# Nanobody changes at the surface of a helix-turn-helix regulator

The nanobody covers a mostly helical surface of its target, a helix-turn-helix transcriptional regulator, where hydrophobic side chains lie among charged ones. All structures and all shifts in binding described here come from computation, and none has been checked by experiment.

Target sequence: MNDAQTKPQPLTRNRPSVVDGQGQPVRLTPREQEVLYYCAHAKTSWEIGRILGCEASTVNYHVGNILRKFSVCTRVAAVIKALRYGLLTIQ

Starting nanobody: QVQLVESGGGLVQAGGSLRLSCAASGFTLSSYSVAWYRQAPGKEREWVAAILSSGGDTKYADSVKGRFTISRDNAKNTVYLQMNSLKPEDTAVYYCYVSSDRSYWGQGTQVTVSA

The two are predicted to dock like this:
Amino acid sequence: MNDAQTKPQPLTRNRPSVVDGQGQPVRLTPREQEVLYYCAHAKTSWEIGRILGCEASTVNYHVGNILRKFSVCTRVAAVIKALRYGLLTIQ
Amino acid sequence: QVQLVESGGGLVQAGGSLRLSCAASGFTLSSYSVAWYRQAPGKEREWVAAILSSGGDTKYADSVKGRFTISRDNAKNTVYLQMNSLKPEDTAVYYCYVSSDRSYWGQGTQVTVSA
Repeated sequence: MNDAQTKPQPLTRNRPSVVDGQGQPVRLTPREQEVLYYCAHAKTSWEIGRILGCEASTVNYHVGNILRKFSVCTRVAAVIKALRYGLLTIQ
Repeated sequence: QVQLVESGGGLVQAGGSLRLSCAASGFTLSSYSVAWYRQAPGKEREWVAAILSSGGDTKYADSVKGRFTISRDNAKNTVYLQMNSLKPEDTAVYYCYVSSDRSYWGQGTQVTVSA
């Protein structure tokens, strides 16, 4: 069985329902999804950069975009929101 | 006790191939992203490739795309870096990196590519 992807079914069986401050469905880019995943695993921007091969400032840029899209002020709030709506799971 | 041990380095002629291994003990590698770095003498450590825990996606530095392939074998708790079409500029000490409860680096394995 394969690895980091040997995960059970995702928590959400339905399409994501997270909406921005104007009621539009939130869509994260592939890189934003990767960054949010590692934020949920308590990685610093520096650690995320070492995993993905980019600078911590680049990671912070993506975090800022995630915060705006989720209409939250902190990466913890973004992680909590994503978990509540089934946009990601943590093993 | 967490350990990362790289192996598979050696001397090879340009155009040749090597497969590096990163074997972990003390934790399950499949739960984590693994990155390969390399460092040539007098240069900074350079990111080479990663295999991500978030779905097994692979990422490569532009300088190695199409020549290097990262993969993992969960039964052996090991991540591999297959290096084909090697060039002298690939000469370096290669390290694996994992961030689990903290950051871990292996001790490195030397790759030397002669013209």

Numbering runs sequentially along each chain, and residues belong to the binder unless marked as the target's.

## Mutant 1

Problem: L52 in CDR2 rests against target E34 and target L52. What does L52→K do?

Solution: Computed binding goes down sharply, and no reliable pose emerges. A charged side chain probably suits this partly hydrophobic spot poorly.

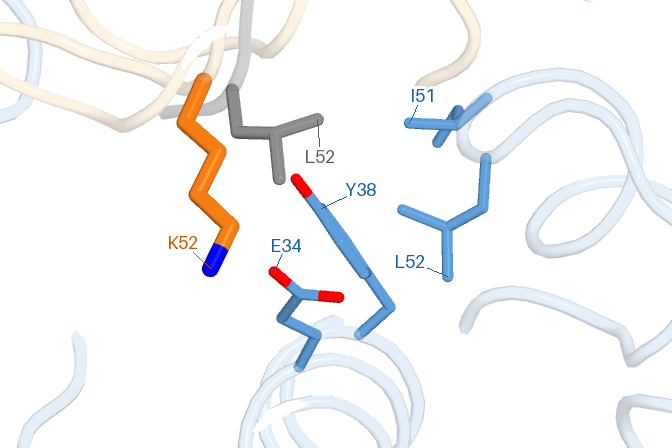
L52→K overlaid on the earlier pose, with the old side chain gray, the new one orange, and target E34, Y38, I51 and L52 blue. Dashes in these pictures mark polar contacts in a single prediction; some don't hold up in repeat predictions, and the text doesn't count them.

## Mutant 2

Problem: In CDR2, S54 touches target Y37, and D57 lies near target E34. How do S54→I and D57→R fare?

Solution: The pair is expected to enhance affinity and is kept. I54 still meets target Y37, while R57 forms a salt bridge with target E34. Turning repulsion into attraction plausibly helps, though isoleucine may contribute too.

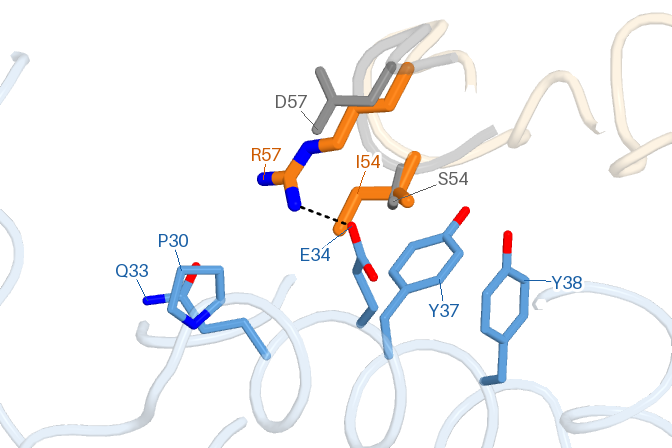
S54→I and D57→R beside target E34 and Y37.

## Mutant 3

Problem: In CDR2, A50 grazes target I51, and R57 pairs with target E34. What follows from A50→Y with R57→N?

Solution: This mutant badly underperforms the best design so far in silico and has no dependable pose. Crowding by tyrosine or loss of the salt bridge could be responsible.

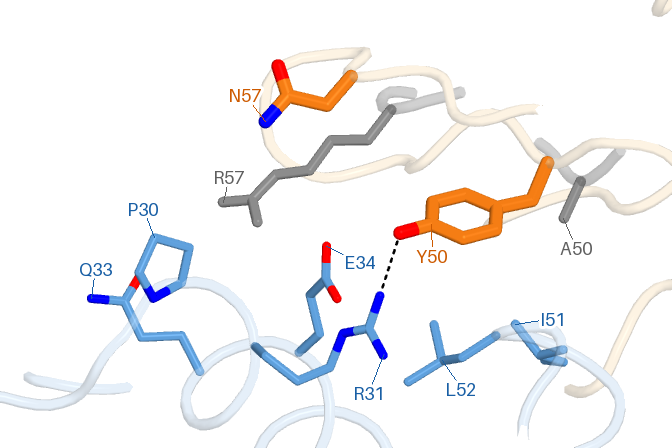
A50→Y and R57→N near target E34 and I51.

## Mutant 4

Problem: In CDR3, S99 hydrogen-bonds to target K43 and E47, while S103 skims target W46 and E47. What about S99→D with S103→L?

Solution: The combination is predicted to be very damaging. D99 touches target I51 but loses the hydrogen bonds, and L103 hardly reaches target R50. Aspartate may be repelled by target E47.

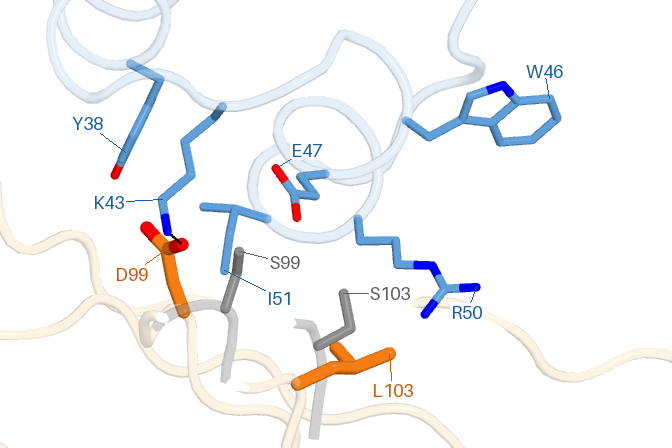
S99→D and S103→L with target K43, E47, R50 and I51.

## Mutant 5

Problem: S33 in CDR1 hydrogen-bonds to target Y38 and touches target I51, while S103 brushes target W46 and E47. How do S33→V and S103→K perform?

Solution: They are expected to reduce affinity greatly, and the pose is uncertain. Valine lacks serine's hydroxyl, and lysine might repel target R50, so either could be at fault.

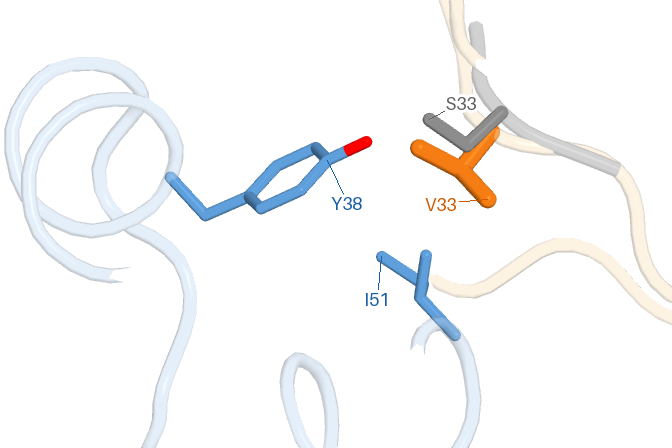
S33→V overlaid on the earlier pose, near target Y38 and I51.

## Mutant 6

Problem: S99 hydrogen-bonds to target K43 and E47, and S103 scarcely meets target W46 and E47. What do S99→N and S103→E bring?

Solution: Computed binding goes up, and both changes carry forward. N99 hydrogen-bonds to the same partners and touches target I51. E103 forms a salt bridge with target R50, which may outweigh lying against the like-charged target E47. Elsewhere, Y97 gains contact with target I51, and R57 bonds to the backbone of target P30.

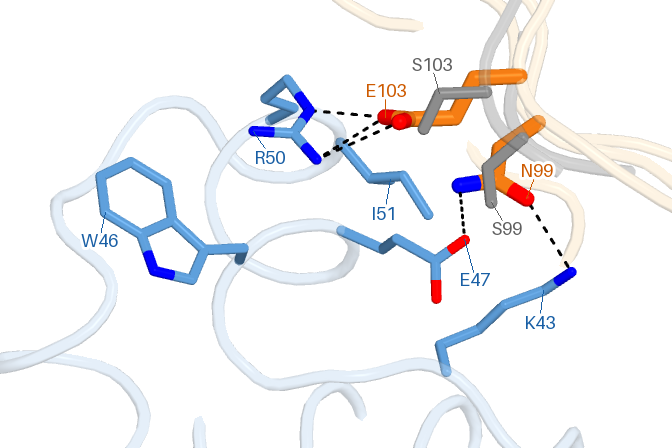
S99→N and S103→E among target K43, E47, R50 and I51.

## Mutant 7

Problem: In CDR2, L52 contacts target E34 and target L52, while G56 has no steady partner. What is the effect of L52→Q with G56→Y?

Solution: Predicted affinity falls steeply. Q52 loses target L52, Y56 finds no lasting contact, and R57 loses its hydrogen bonds to target P30 and Q33. Lost hydrophobic packing is a likely cause, though replacing glycine could also strain the loop.

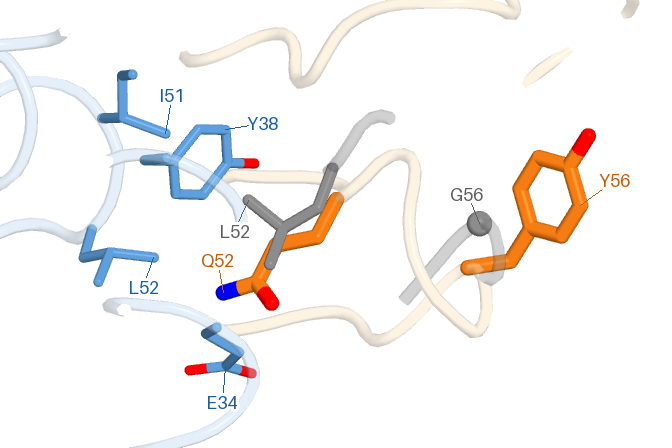
L52→Q and G56→Y with target E34 and L52.

## Mutant 8

Problem: L52 lies against target E34 and target L52, and its neighbour S53 hydrogen-bonds to target Y37. How does L52→Q fare with S53→H?

Solution: The mutant underperforms by a wide margin in silico. Q52 makes only glancing contacts, H53 touches target Y37 without the hydrogen bond, and framework W47 loses its bond to the backbone of target I51. Together, the changes seem to loosen the surrounding interface.

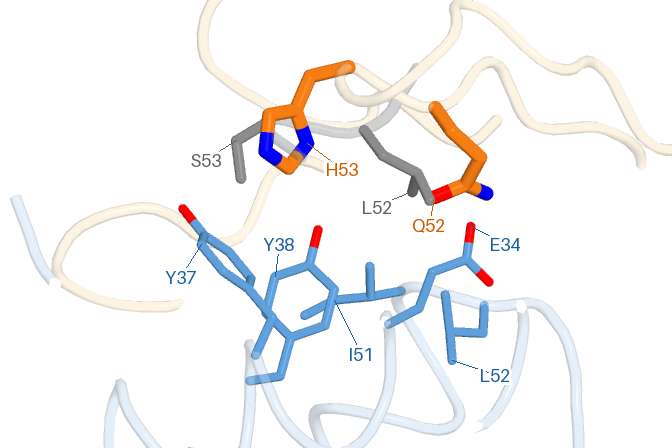
L52→Q and S53→H near target E34, Y37 and L52.

## Mutant 9

Problem: S33 in CDR1 hydrogen-bonds to target Y38. What happens with S33→P?

Solution: Proline is predicted to be advantageous and joins the best design so far. Its ring sits against target Y38 and I51, while S53 switches its hydrogen bonding from target Y37 to target Y38. The gain may come from adding nonpolar contact while that tyrosine keeps a polar partner.

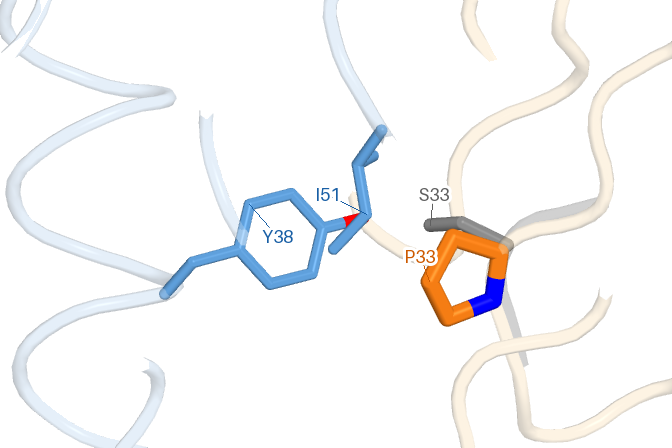
S33→P beside target Y38 and I51.

## Mutant 10

Problem: In CDR3, the backbone of S100 hydrogen-bonds to target K43, and E103 pairs with target R50. What do S100→E and E103→V do?

Solution: Computed binding goes down. E100 keeps the backbone bond without adding a salt bridge, V103 has no stable contact, and N99 loses its bond to target E47. The missing charge pair with target R50 probably matters.

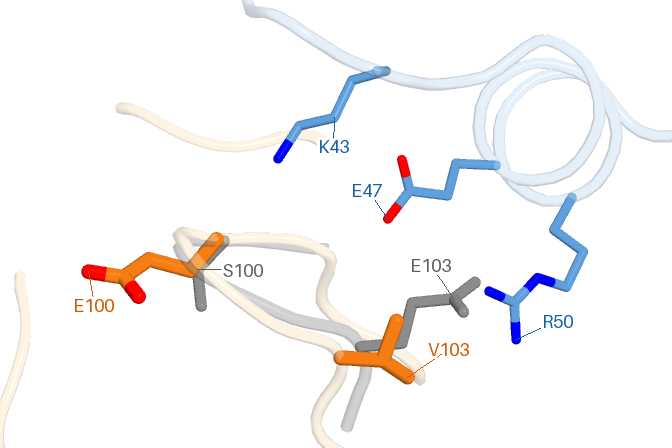
S100→E and E103→V with target K43, E47 and R50.

## Mutant 11

Problem: Y97 in CDR3 leans on target R50 and I51. How does Y97→W compare?

Solution: Tryptophan is expected to reduce affinity. It touches the same residues, but N99 loses its hydrogen bond to target E47, and E103 no longer rests on that residue. The larger ring may displace its neighbours.

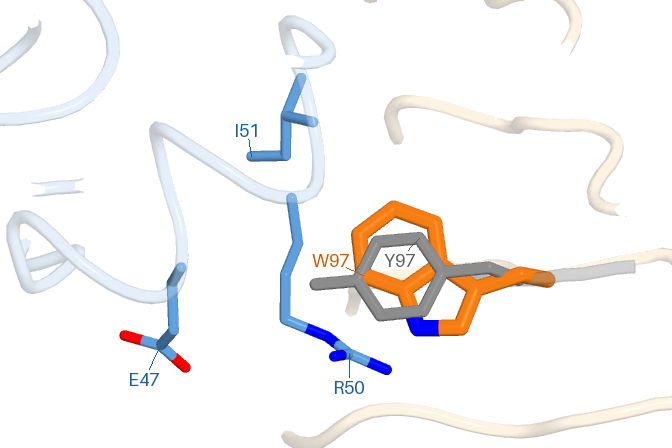
Y97→W near target E47, R50 and I51.

## Mutant 12

Problem: P33 contacts target Y38 and I51, while R57 bonds to target P30, Q33 and E34. What results from P33→A with R57→Y?

Solution: Computed binding drops heavily, and the pose shifts. A33 makes only a backbone hydrogen bond to target Y38, and Y57 holds no steady contact. Losing both the proline packing and the arginine network likely unseats the binder.

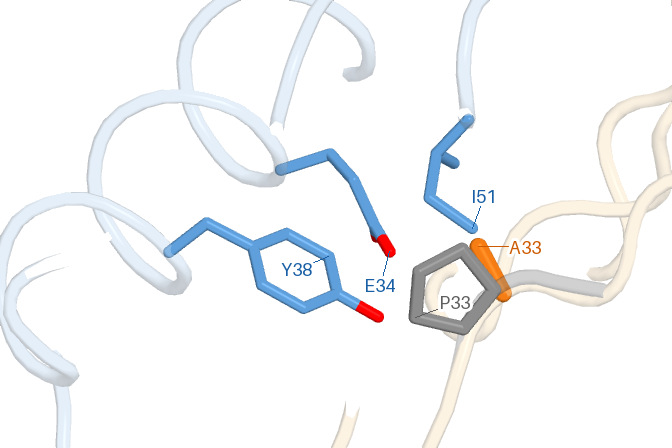
P33→A near target E34, Y38 and I51, with the old binder overlaid on the new pose.

## Mutant 13

Problem: I54 touches target Y37, and Y97 meets target R50 and I51. What about I54→L with Y97→N?

Solution: The pair is predicted to be severely damaging, and no trustworthy pose is found. Removing the aromatic ring is chemically the larger step, but its effect cannot be separated from leucine's.

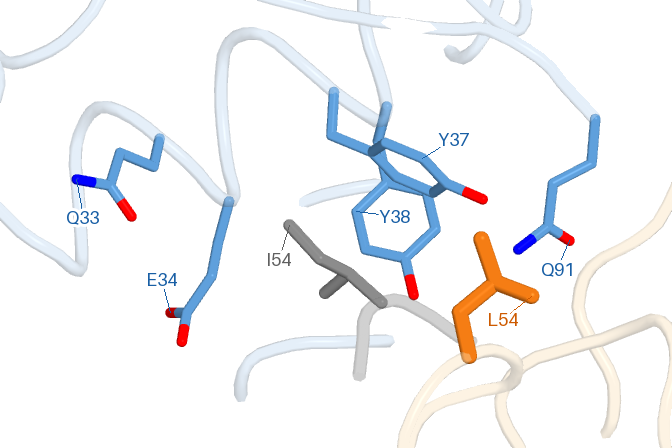
I54→L overlaid on the earlier pose, near target E34, Y37 and Y38.

## Mutant 14

Problem: P33 sits on target Y38 and I51, and binder L52 on target E34 and L52. How do P33→S and L52→F perform?

Solution: They strongly underperform in silico. S33 bonds to target Y38 while S53 lets go of it, and F52 trades target E34 for target I51. Undoing the proline probably costs something, and phenylalanine's bulk may add to the loss.

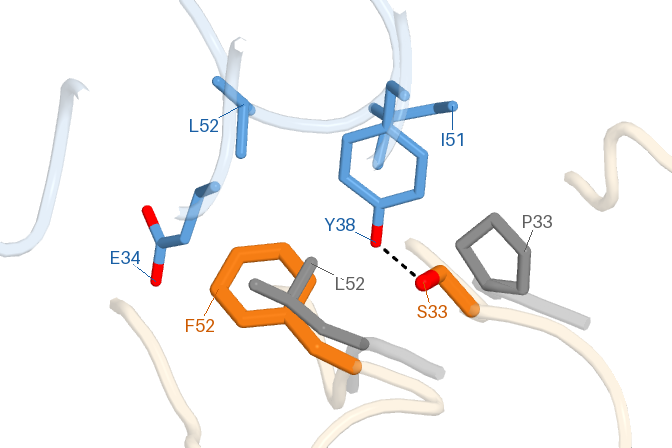
P33→S and L52→F among target E34, Y38, I51 and L52.

## Mutant 15

Problem: Y97 rests against target R50 and I51. What does Y97→F do?

Solution: The change is predicted to be tolerated, with computed binding about level, and the best design so far keeps tyrosine. F97 still contacts target R50, though not target I51, suggesting that the ring matters more than its hydroxyl.

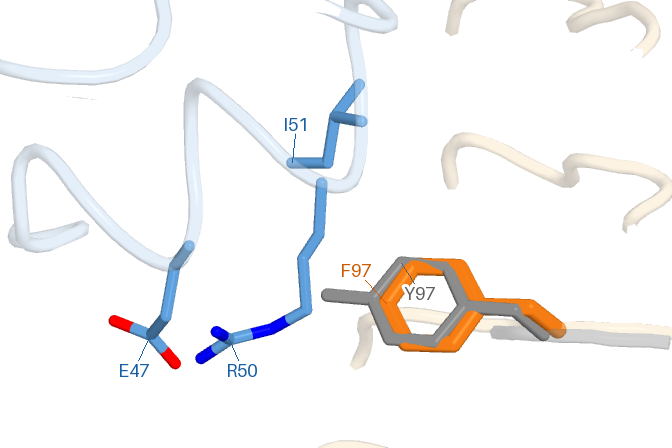
Y97→F beside target E47, R50 and I51.

## Mutant 16

Problem: I54 meets target Y37, and Y97 touches target R50 and I51. What follows from I54→F with Y97→N?

Solution: Expected affinity is far lower, and the binder cannot be placed reliably. Y97→N is shared with mutant 13, which casts suspicion on losing that ring without isolating it.

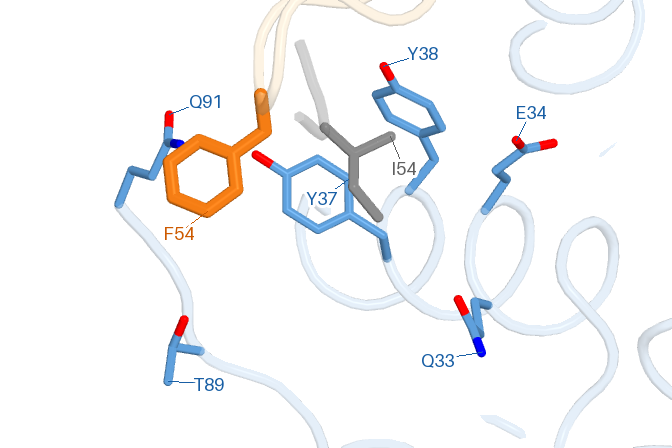
I54→F overlaid on the earlier pose, near target E34, Y37 and Y38.

## Mutant 17

Problem: N99 hydrogen-bonds to target K43 and E47, and E103 pairs with target R50. How do N99→S and E103→S fare?

Solution: Restoring both serines is expected to reduce affinity. S99 bonds to target K43 but not target E47, and S103 only grazes target E47 and R50. The shorter side chains apparently lack the reach to hold this charged patch as well.

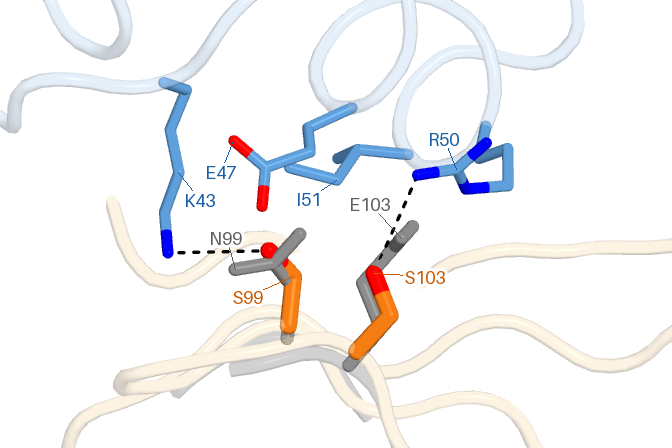
N99→S and E103→S with target K43, E47, R50 and I51.

## Mutant 18

Problem: L52 contacts target E34 and target L52. What is the effect of L52→V?

Solution: Computed binding goes down. V52 merely brushes its target neighbours, and R57 loses its hydrogen bonds to target P30 and Q33. Hydrophobic character alone seems insufficient without leucine's length.

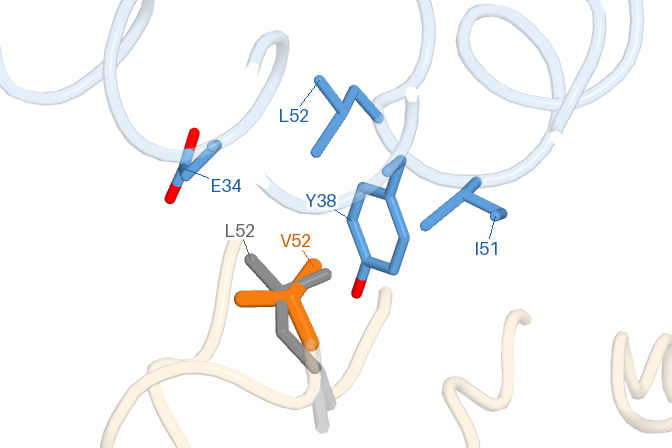
L52→V near target E34, Y38, I51 and L52.

## The resulting design

The best design overall is mutant 9, which carries S33→P, S54→I, D57→R, S99→N and S103→E. It far outperforms the starting nanobody in silico, and its interface is predicted with confidence.

Final sequence: QVQLVESGGGLVQAGGSLRLSCAASGFTLSSYPVAWYRQAPGKEREWVAAILSIGGRTKYADSVKGRFTISRDNAKNTVYLQMNSLKPEDTAVYYCYVNSDREYWGQGTQVTVSA

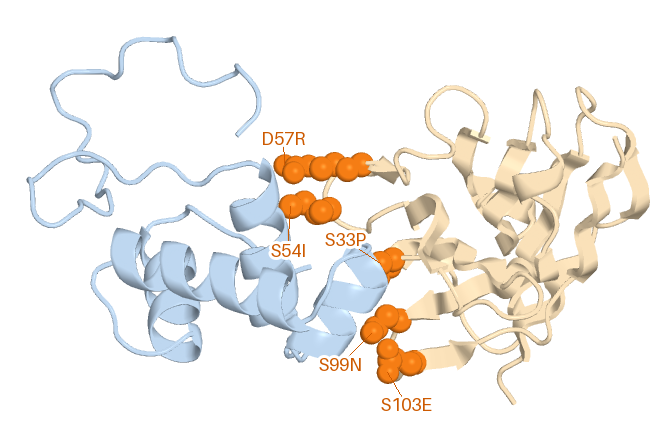
The final complex, with the target pale blue, the binder pale orange, and side chains that differ from the start as orange spheres.

## What this target wants

The predictions favor closely fitted nonpolar side chains over target Y38, I51 and L52, with proline at binder position 33 and leucine at 52. At binder position 97, tyrosine or phenylalanine suits target R50. Framework Y37 and W47 hydrogen-bond to the target backbone, though neither is varied here.

Around these, the predictions favor complementary charges and hydrogen bonds: R57 for target E34, N99 for target K43 and E47, and E103 for target R50, along with I54 against target Y37. These residues arrive in pairs, so their individual shares remain uncertain.

The predictions disfavor lysine or the shorter valine at binder position 52, and tryptophan at 97. On the weaker evidence of paired changes, they also argue against glutamine or phenylalanine at 52, asparagine at 97, aspartate at 99, and giving up the salt bridges at 57 and 103.